The target is a PX domain-containing protein from Chordata.

Target sequence: MLSHSVLDANVVDVEKRRNPSKHYVYIIKVTWSDSTCQTIYRRYSKFFDLQMQLLDKFPIEGGQKDPKQRIIPFLPGKILFRRSHIRDVAVKRLRPIDDYCRALVKLPPHISQCDEVFQFFEARPEDLNPPKE

Starting antibody Fv, with heavy (HC) and light (LC) chains each numbered sequentially: VH: QVQLVQSGAEVKKPGASVKVSCKGSGYYFAQFNMHWVRQAPGQRLEWIGEINPEDGKTKYNQKFKGRVTLTVDISASTAYMELSSLRSEDTAVYYCARPLFTGTPFTIPGIWGQGTLVTVSS VL: DVVMTQSPLSLPVTPGEPASISCRSSQSVMDIDGINFLNWYLQKPGQSPQLLIYGASKRASGVPDRFSGSGSGTDFTLKISRVEAEDVGVYYCMQDFEIPYTFGQGTKVEIK

All structures and binding outcomes described here are computed, and none has been measured.

The first trial takes the starting design as its template and puts leucine in place of HC Thr102, methionine in place of LC Ile35 and lysine in place of LC Tyr101. The variant is predicted to bind far worse and is dropped. In the template, HC Thr102 in CDR-H3 makes a backbone hydrogen bond to target Gln64, LC Ile35 in CDR-L1 rests against target Tyr44, Ser45 and Phe48, and LC Tyr101 in CDR-L3 grazes target Lys78. The variant cannot be placed reliably on the target, and no single swap can be blamed.

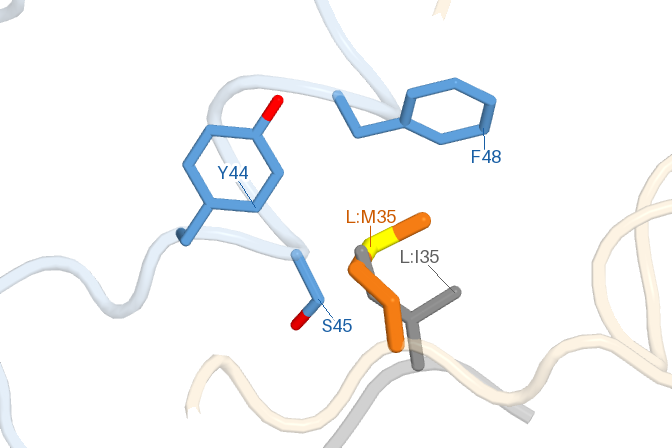
Methionine (orange) in place of LC Ile35 (gray), with target Tyr44, Ser45 and Phe48 (blue). In every panel, a dashed line is a polar contact in that particular model; the text counts only contacts that most of the models share.

For alanine in place of LC Asp31, phenylalanine in place of LC Asp33 and asparagine in place of LC Ser61, the computed verdict is much weaker binding. LC Asp31 has no stable contact in the template, and LC Ser61 in CDR-L2 only brushes target Asp56. LC Asp33 in CDR-L1, however, forms a salt bridge with target Arg93, lies against Tyr44 and makes a backbone hydrogen bond to Arg43. Losing its charge is a plausible cause, although the swaps come together and yield no dependable model of the complex.

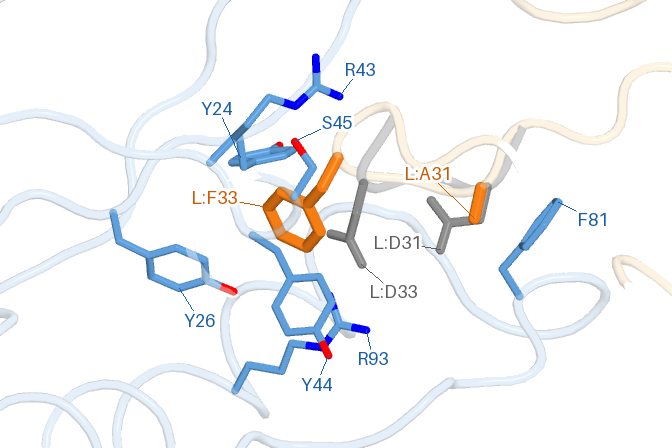
Phenylalanine in place of LC Asp33 and alanine in place of LC Asp31, overlaid on the template's pose near target Arg43, Tyr44, Ser45 and Arg93.

When it comes to histidine in place of HC Gly26, tyrosine in place of HC Phe32 and valine in place of HC Gly103, predicted binding gets far worse. In CDR-H1, HC Gly26 has no lasting contact and HC Phe32 just reaches target Gln64, while HC Gly103 in CDR-H3 skims target Gln51, Arg70 and Phe74. These faint contacts do not explain why the variant lacks a credible bound position. Glycine permits unusual backbone angles, so a change in loop shape is possible.

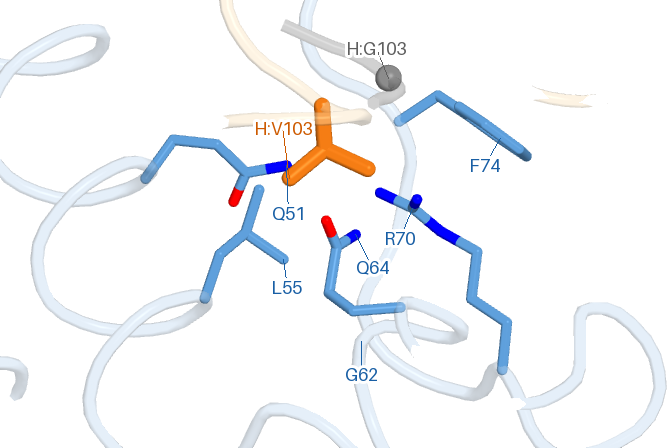
Valine in place of HC Gly103, overlaid on the template's pose near target Gln51, Arg70 and Phe74.

If isoleucine alone stood in place of HC Tyr27, binding would probably be severely compromised. This CDR-H1 tyrosine has no persistent partner on the target, yet without it the placement of the antibody becomes uncertain. The contacts offer no explanation, though the ring may support its own loop.

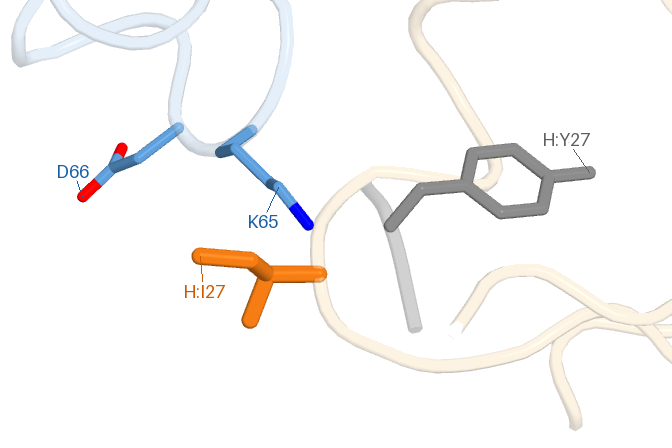
Isoleucine in place of HC Tyr27, overlaid on the template's pose near target Lys65 and Asp66.

With valine in place of HC Tyr28, the modelled association seems to deteriorate. The tyrosine, also in CDR-H1, lies along target Lys65, Asp66 and Pro67, whereas valine holds none of these contacts. Its short, branched side chain probably cannot span the distance that the ring covers.

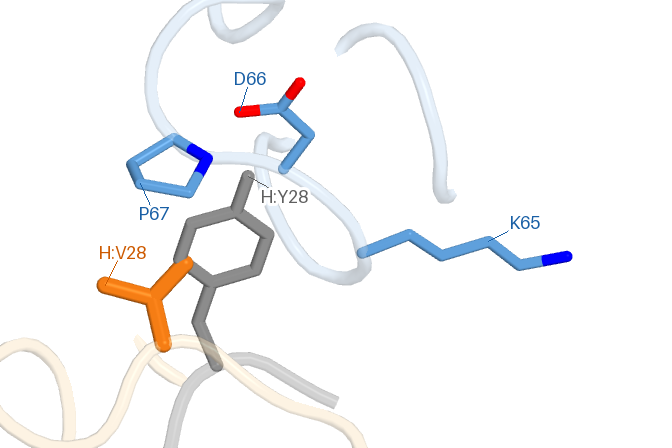
Valine in place of HC Tyr28, with target Lys65, Asp66 and Pro67.

The variant with glutamine in place of LC Glu98 shows no clear gain or loss in predicted binding, so the starting design remains the template. The CDR-L3 glutamate forms a salt bridge with target Arg82, which the neutral amide scarcely reaches. This charge pair apparently contributes little, as can happen when water competes for both partners.

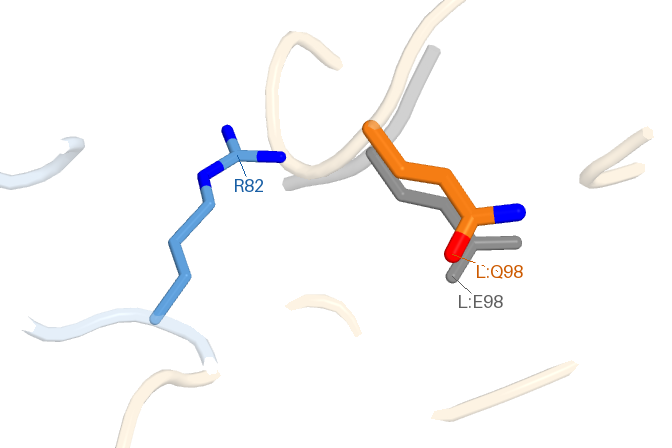
Glutamine in place of LC Glu98, with target Arg82.

The next trial combines isoleucine in place of HC Pro109, phenylalanine in place of LC Ile32 and threonine in place of LC Asp96. The computed verdict is better binding, and all three swaps enter the template. LC Phe32 in CDR-L1 keeps the contacts with target Ile86 and Val89, a hydrophobic patch that should suit a ring, and adds a backbone hydrogen bond to target Arg43. LC Thr96 in CDR-L3 gives up a salt bridge and a backbone hydrogen bond to target Lys78. HC position 109 in CDR-H3 has no stable contact before or after.

Elsewhere, HC Phe101 gains target Gln64, HC Thr104 leaves target Leu55, and HC Pro105 leaves target Phe48 and Lys78. The benefit belongs to the combination, since none of its swaps is tested alone.

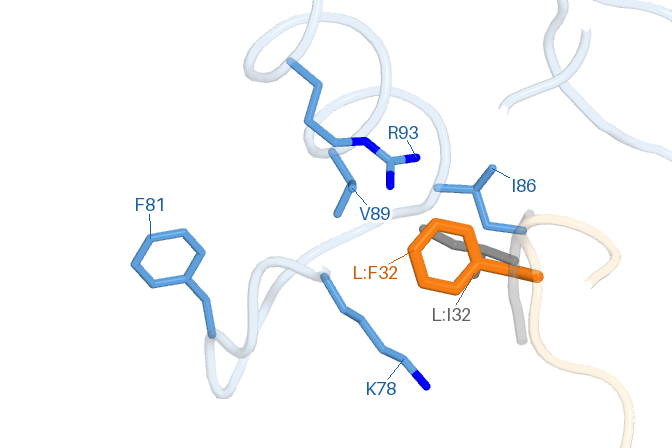
Phenylalanine in place of LC Ile32, with target Lys78, Phe81, Ile86, Val89 and Arg93.

As for glutamine in place of LC Tyr54, predicted binding gets worse. This framework tyrosine presses against target Met52, which glutamine hardly meets. Aromatic rings pair well with methionine's polarizable sulfur, and a contact gained between LC Phe37 and target Lys78 apparently fails to compensate. The template keeps its tyrosine.

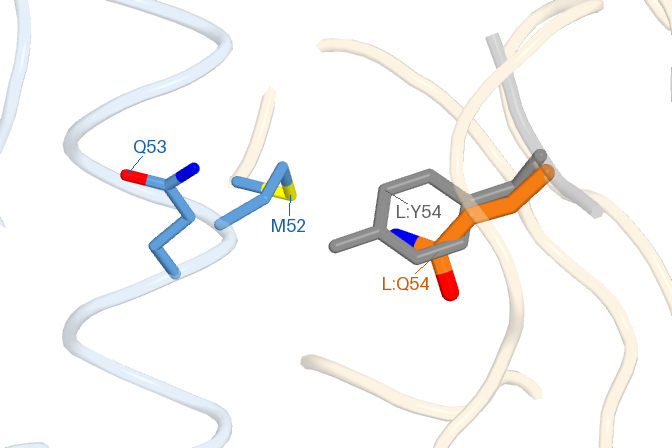
Glutamine in place of LC Tyr54, with target Met52 and Gln53.

If the template carried threonine in place of HC Gly103, leucine in place of HC Phe106 and leucine in place of LC Phe32, binding would probably be much the same. HC Thr103 settles against target Phe74, but both leucines reach less than the rings they replace. HC Leu106 in CDR-H3 retains target Phe48 while losing Tyr44 and Lys78, and LC Leu32 only grazes target Arg43 and Ile86. Meanwhile HC Pro105 trades target Gly77 for Phe48 and Lys78, and HC Phe101 loses target Gln64. Gains and losses may cancel, and none of these swaps is retained.

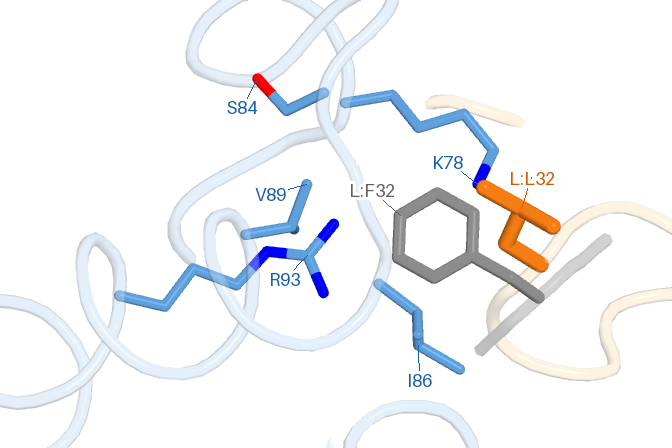
Leucine in place of LC Phe32, with target Lys78, Ser84, Ile86, Val89 and Arg93.

With glutamate in place of HC Pro105, the modelled association seems to improve, and the swap is carried forward. Proline at this CDR-H3 position rests only on target Gly77. Glutamate extends along Gly77, Lys78 and Ile79 and hydrogen-bonds to the backbone of the latter two. A carboxylate is a good acceptor for the exposed amide groups of a loop, which probably accounts for the gain.

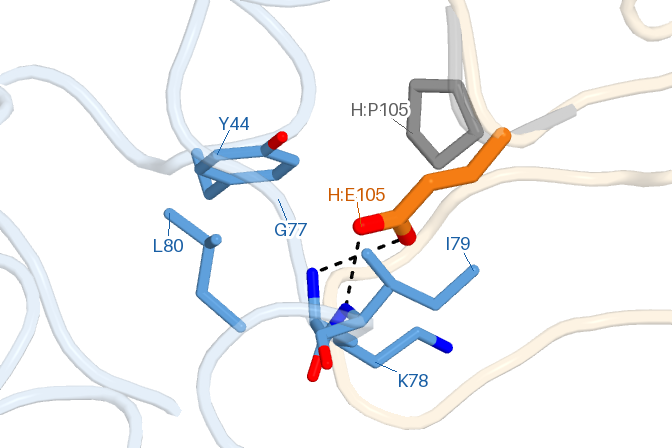
Glutamate in place of HC Pro105, with target Gly77, Lys78 and Ile79.

The variant with glycine in place of HC Thr102 is predicted to bind better and becomes the template. The backbone hydrogen bond to target Gln64 survives, while HC Thr104 ceases to lean on target Met52, and HC Glu105 on target Lys78. As nothing is gained, the contacts do not explain the result. Glycine may let CDR-H3 hold the same bond with less strain.

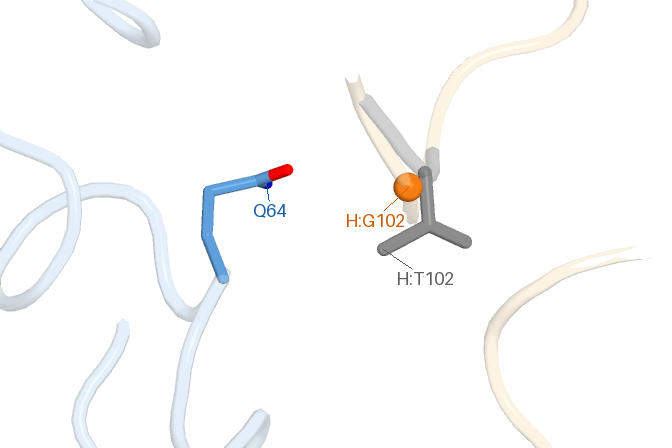
Glycine in place of HC Thr102, with target Gln64.

For arginine in place of HC Gly103, the computed verdict is far weaker binding. Arginine lies against target Phe74, and HC Phe32 gains target Gln64. However, hydrogen bonds from HC Gln31 and LC Asp33 to the target backbone at Gly63 and Ser45, respectively, disappear, as does the contact of HC Phe106 with target Tyr44. Since threonine is tolerated here alongside other swaps, glycine seems not to be essential. Arginine's length, or its charge near target Arg70, is the likelier difficulty.

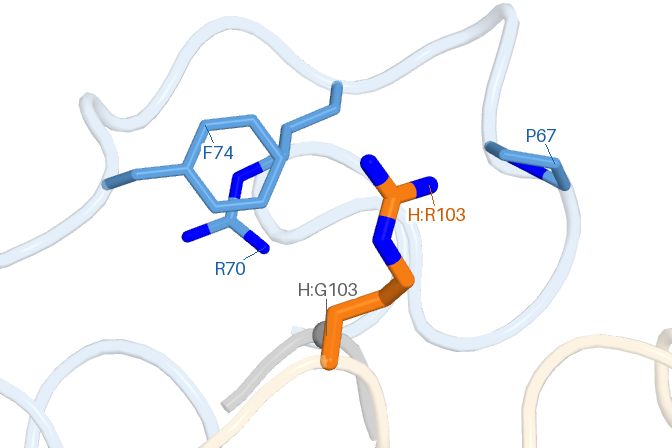
Arginine in place of HC Gly103, with target Pro67, Arg70 and Phe74.

When it comes to tyrosine in place of HC Glu105, predicted binding falls sharply. The ring meets target Phe48 and Lys78, but the hydrogen bonds to the Lys78 and Ile79 backbone are gone, and the antibody shifts on the target. HC Phe106 loses target Tyr44, LC Asp31 its salt bridge with target Lys78, and LC Asp33 its backbone bond with target Ser45. Aromatic bulk appears to be a poor substitute for the carboxylate's hold on this loop.

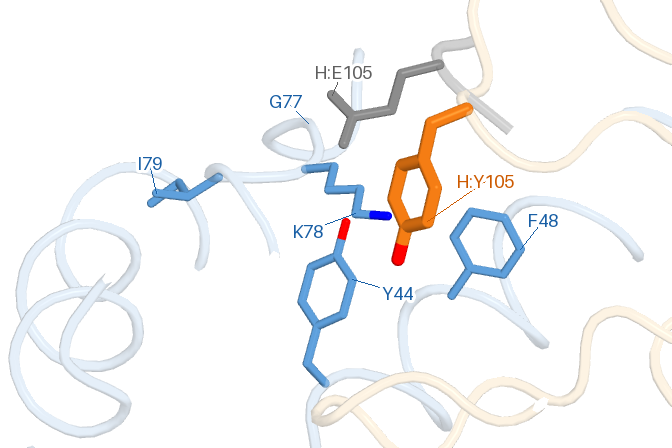
Tyrosine in place of HC Glu105, with target Phe48, Gly77, Lys78 and Ile79.

If tyrosine stood in place of HC Phe106, binding would probably be essentially untouched. The ring stays on target Phe48, while packing against target Tyr44 gives way to a hydrogen bond. The exchange seems roughly even, and the template keeps phenylalanine.

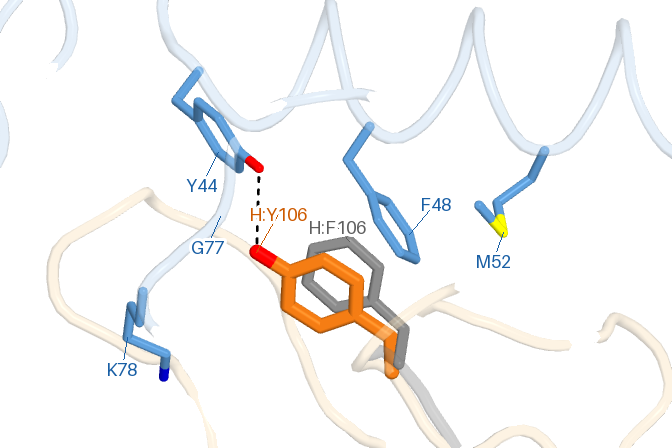
Tyrosine in place of HC Phe106, with target Tyr44, Phe48 and Met52.

With lysine in place of HC Gly102, the modelled association seems to deteriorate greatly. The backbone bond to target Gln64 persists, HC Tyr28 regains target Lys65 and Asp66, and HC Thr104 regains target Met52. Against this, HC Gln31 and HC Glu105 lose hydrogen bonds to the target backbone at Gly63 and Ile79, respectively, and HC Phe106 leaves target Tyr44. A large side chain here may displace the surrounding loops, an inference consistent with glycine's advantage over threonine and with the poor showing of the leucine-containing variant.

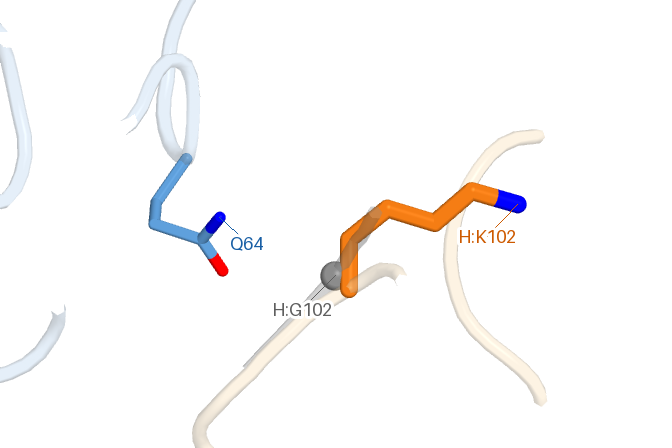
Lysine in place of HC Gly102, with target Gln64.

The best design overall therefore carries HC Gly102, Glu105 and Ile109 together with LC Phe32 and Thr96. It is predicted to bind far better than the starting antibody, and its interface is modelled with confidence.

Final sequence: VH: QVQLVQSGAEVKKPGASVKVSCKGSGYYFAQFNMHWVRQAPGQRLEWIGEINPEDGKTKYNQKFKGRVTLTVDISASTAYMELSSLRSEDTAVYYCARPLFGGTEFTIIGIWGQGTLVTVSS VL: DVVMTQSPLSLPVTPGEPASISCRSSQSVMDFDGINFLNWYLQKPGQSPQLLIYGASKRASGVPDRFSGSGSGTDFTLKISRVEAEDVGVYYCMQTFEIPYTFGQGTKVEIK

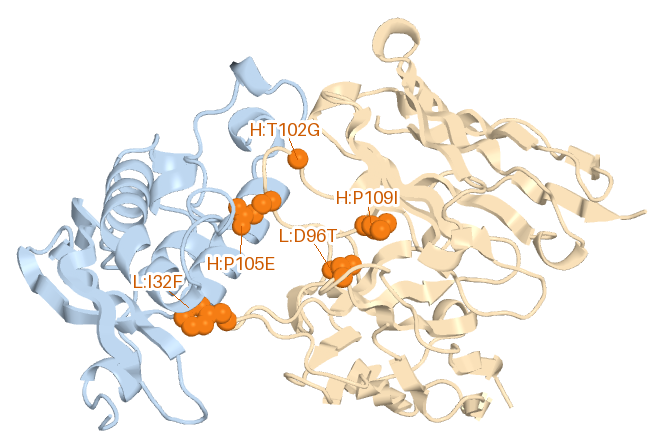
The final complex, with the target in pale blue, the antibody in pale orange and the side chains that differ from the start as orange spheres.

The predictions favor a binder that covers the target's helical surface from Tyr44 to Leu55 with aromatic and aliphatic side chains, here HC Phe101, Phe106 and Ile108 and LC Ile35 and Tyr54. Either phenylalanine or tyrosine serves at HC position 106. Further rings extend the interface, with HC Tyr28 on target Pro67 and LC Phe32 on target Tyr24, Ile86 and Arg87, although the separate value of LC Phe32 is unknown.

They also favor hydrogen bonds to the target's backbone, notably from glutamate at HC position 105 to Lys78 and Ile79, accompanied by HC Gln31 at target Gly63. Glycine is the best of the residues tried at HC position 102. Complementary charges pair LC Asp31, Asp33 and Lys58 with target Lys78, Arg93 and Asp49, respectively, whereas the charge of LC Glu98 appears dispensable. The predictions argue against large side chains at HC position 102, arginine at HC position 103 and tyrosine at HC position 105, and against trading the rings of HC Tyr27, HC Tyr28 or LC Tyr54 for smaller side chains.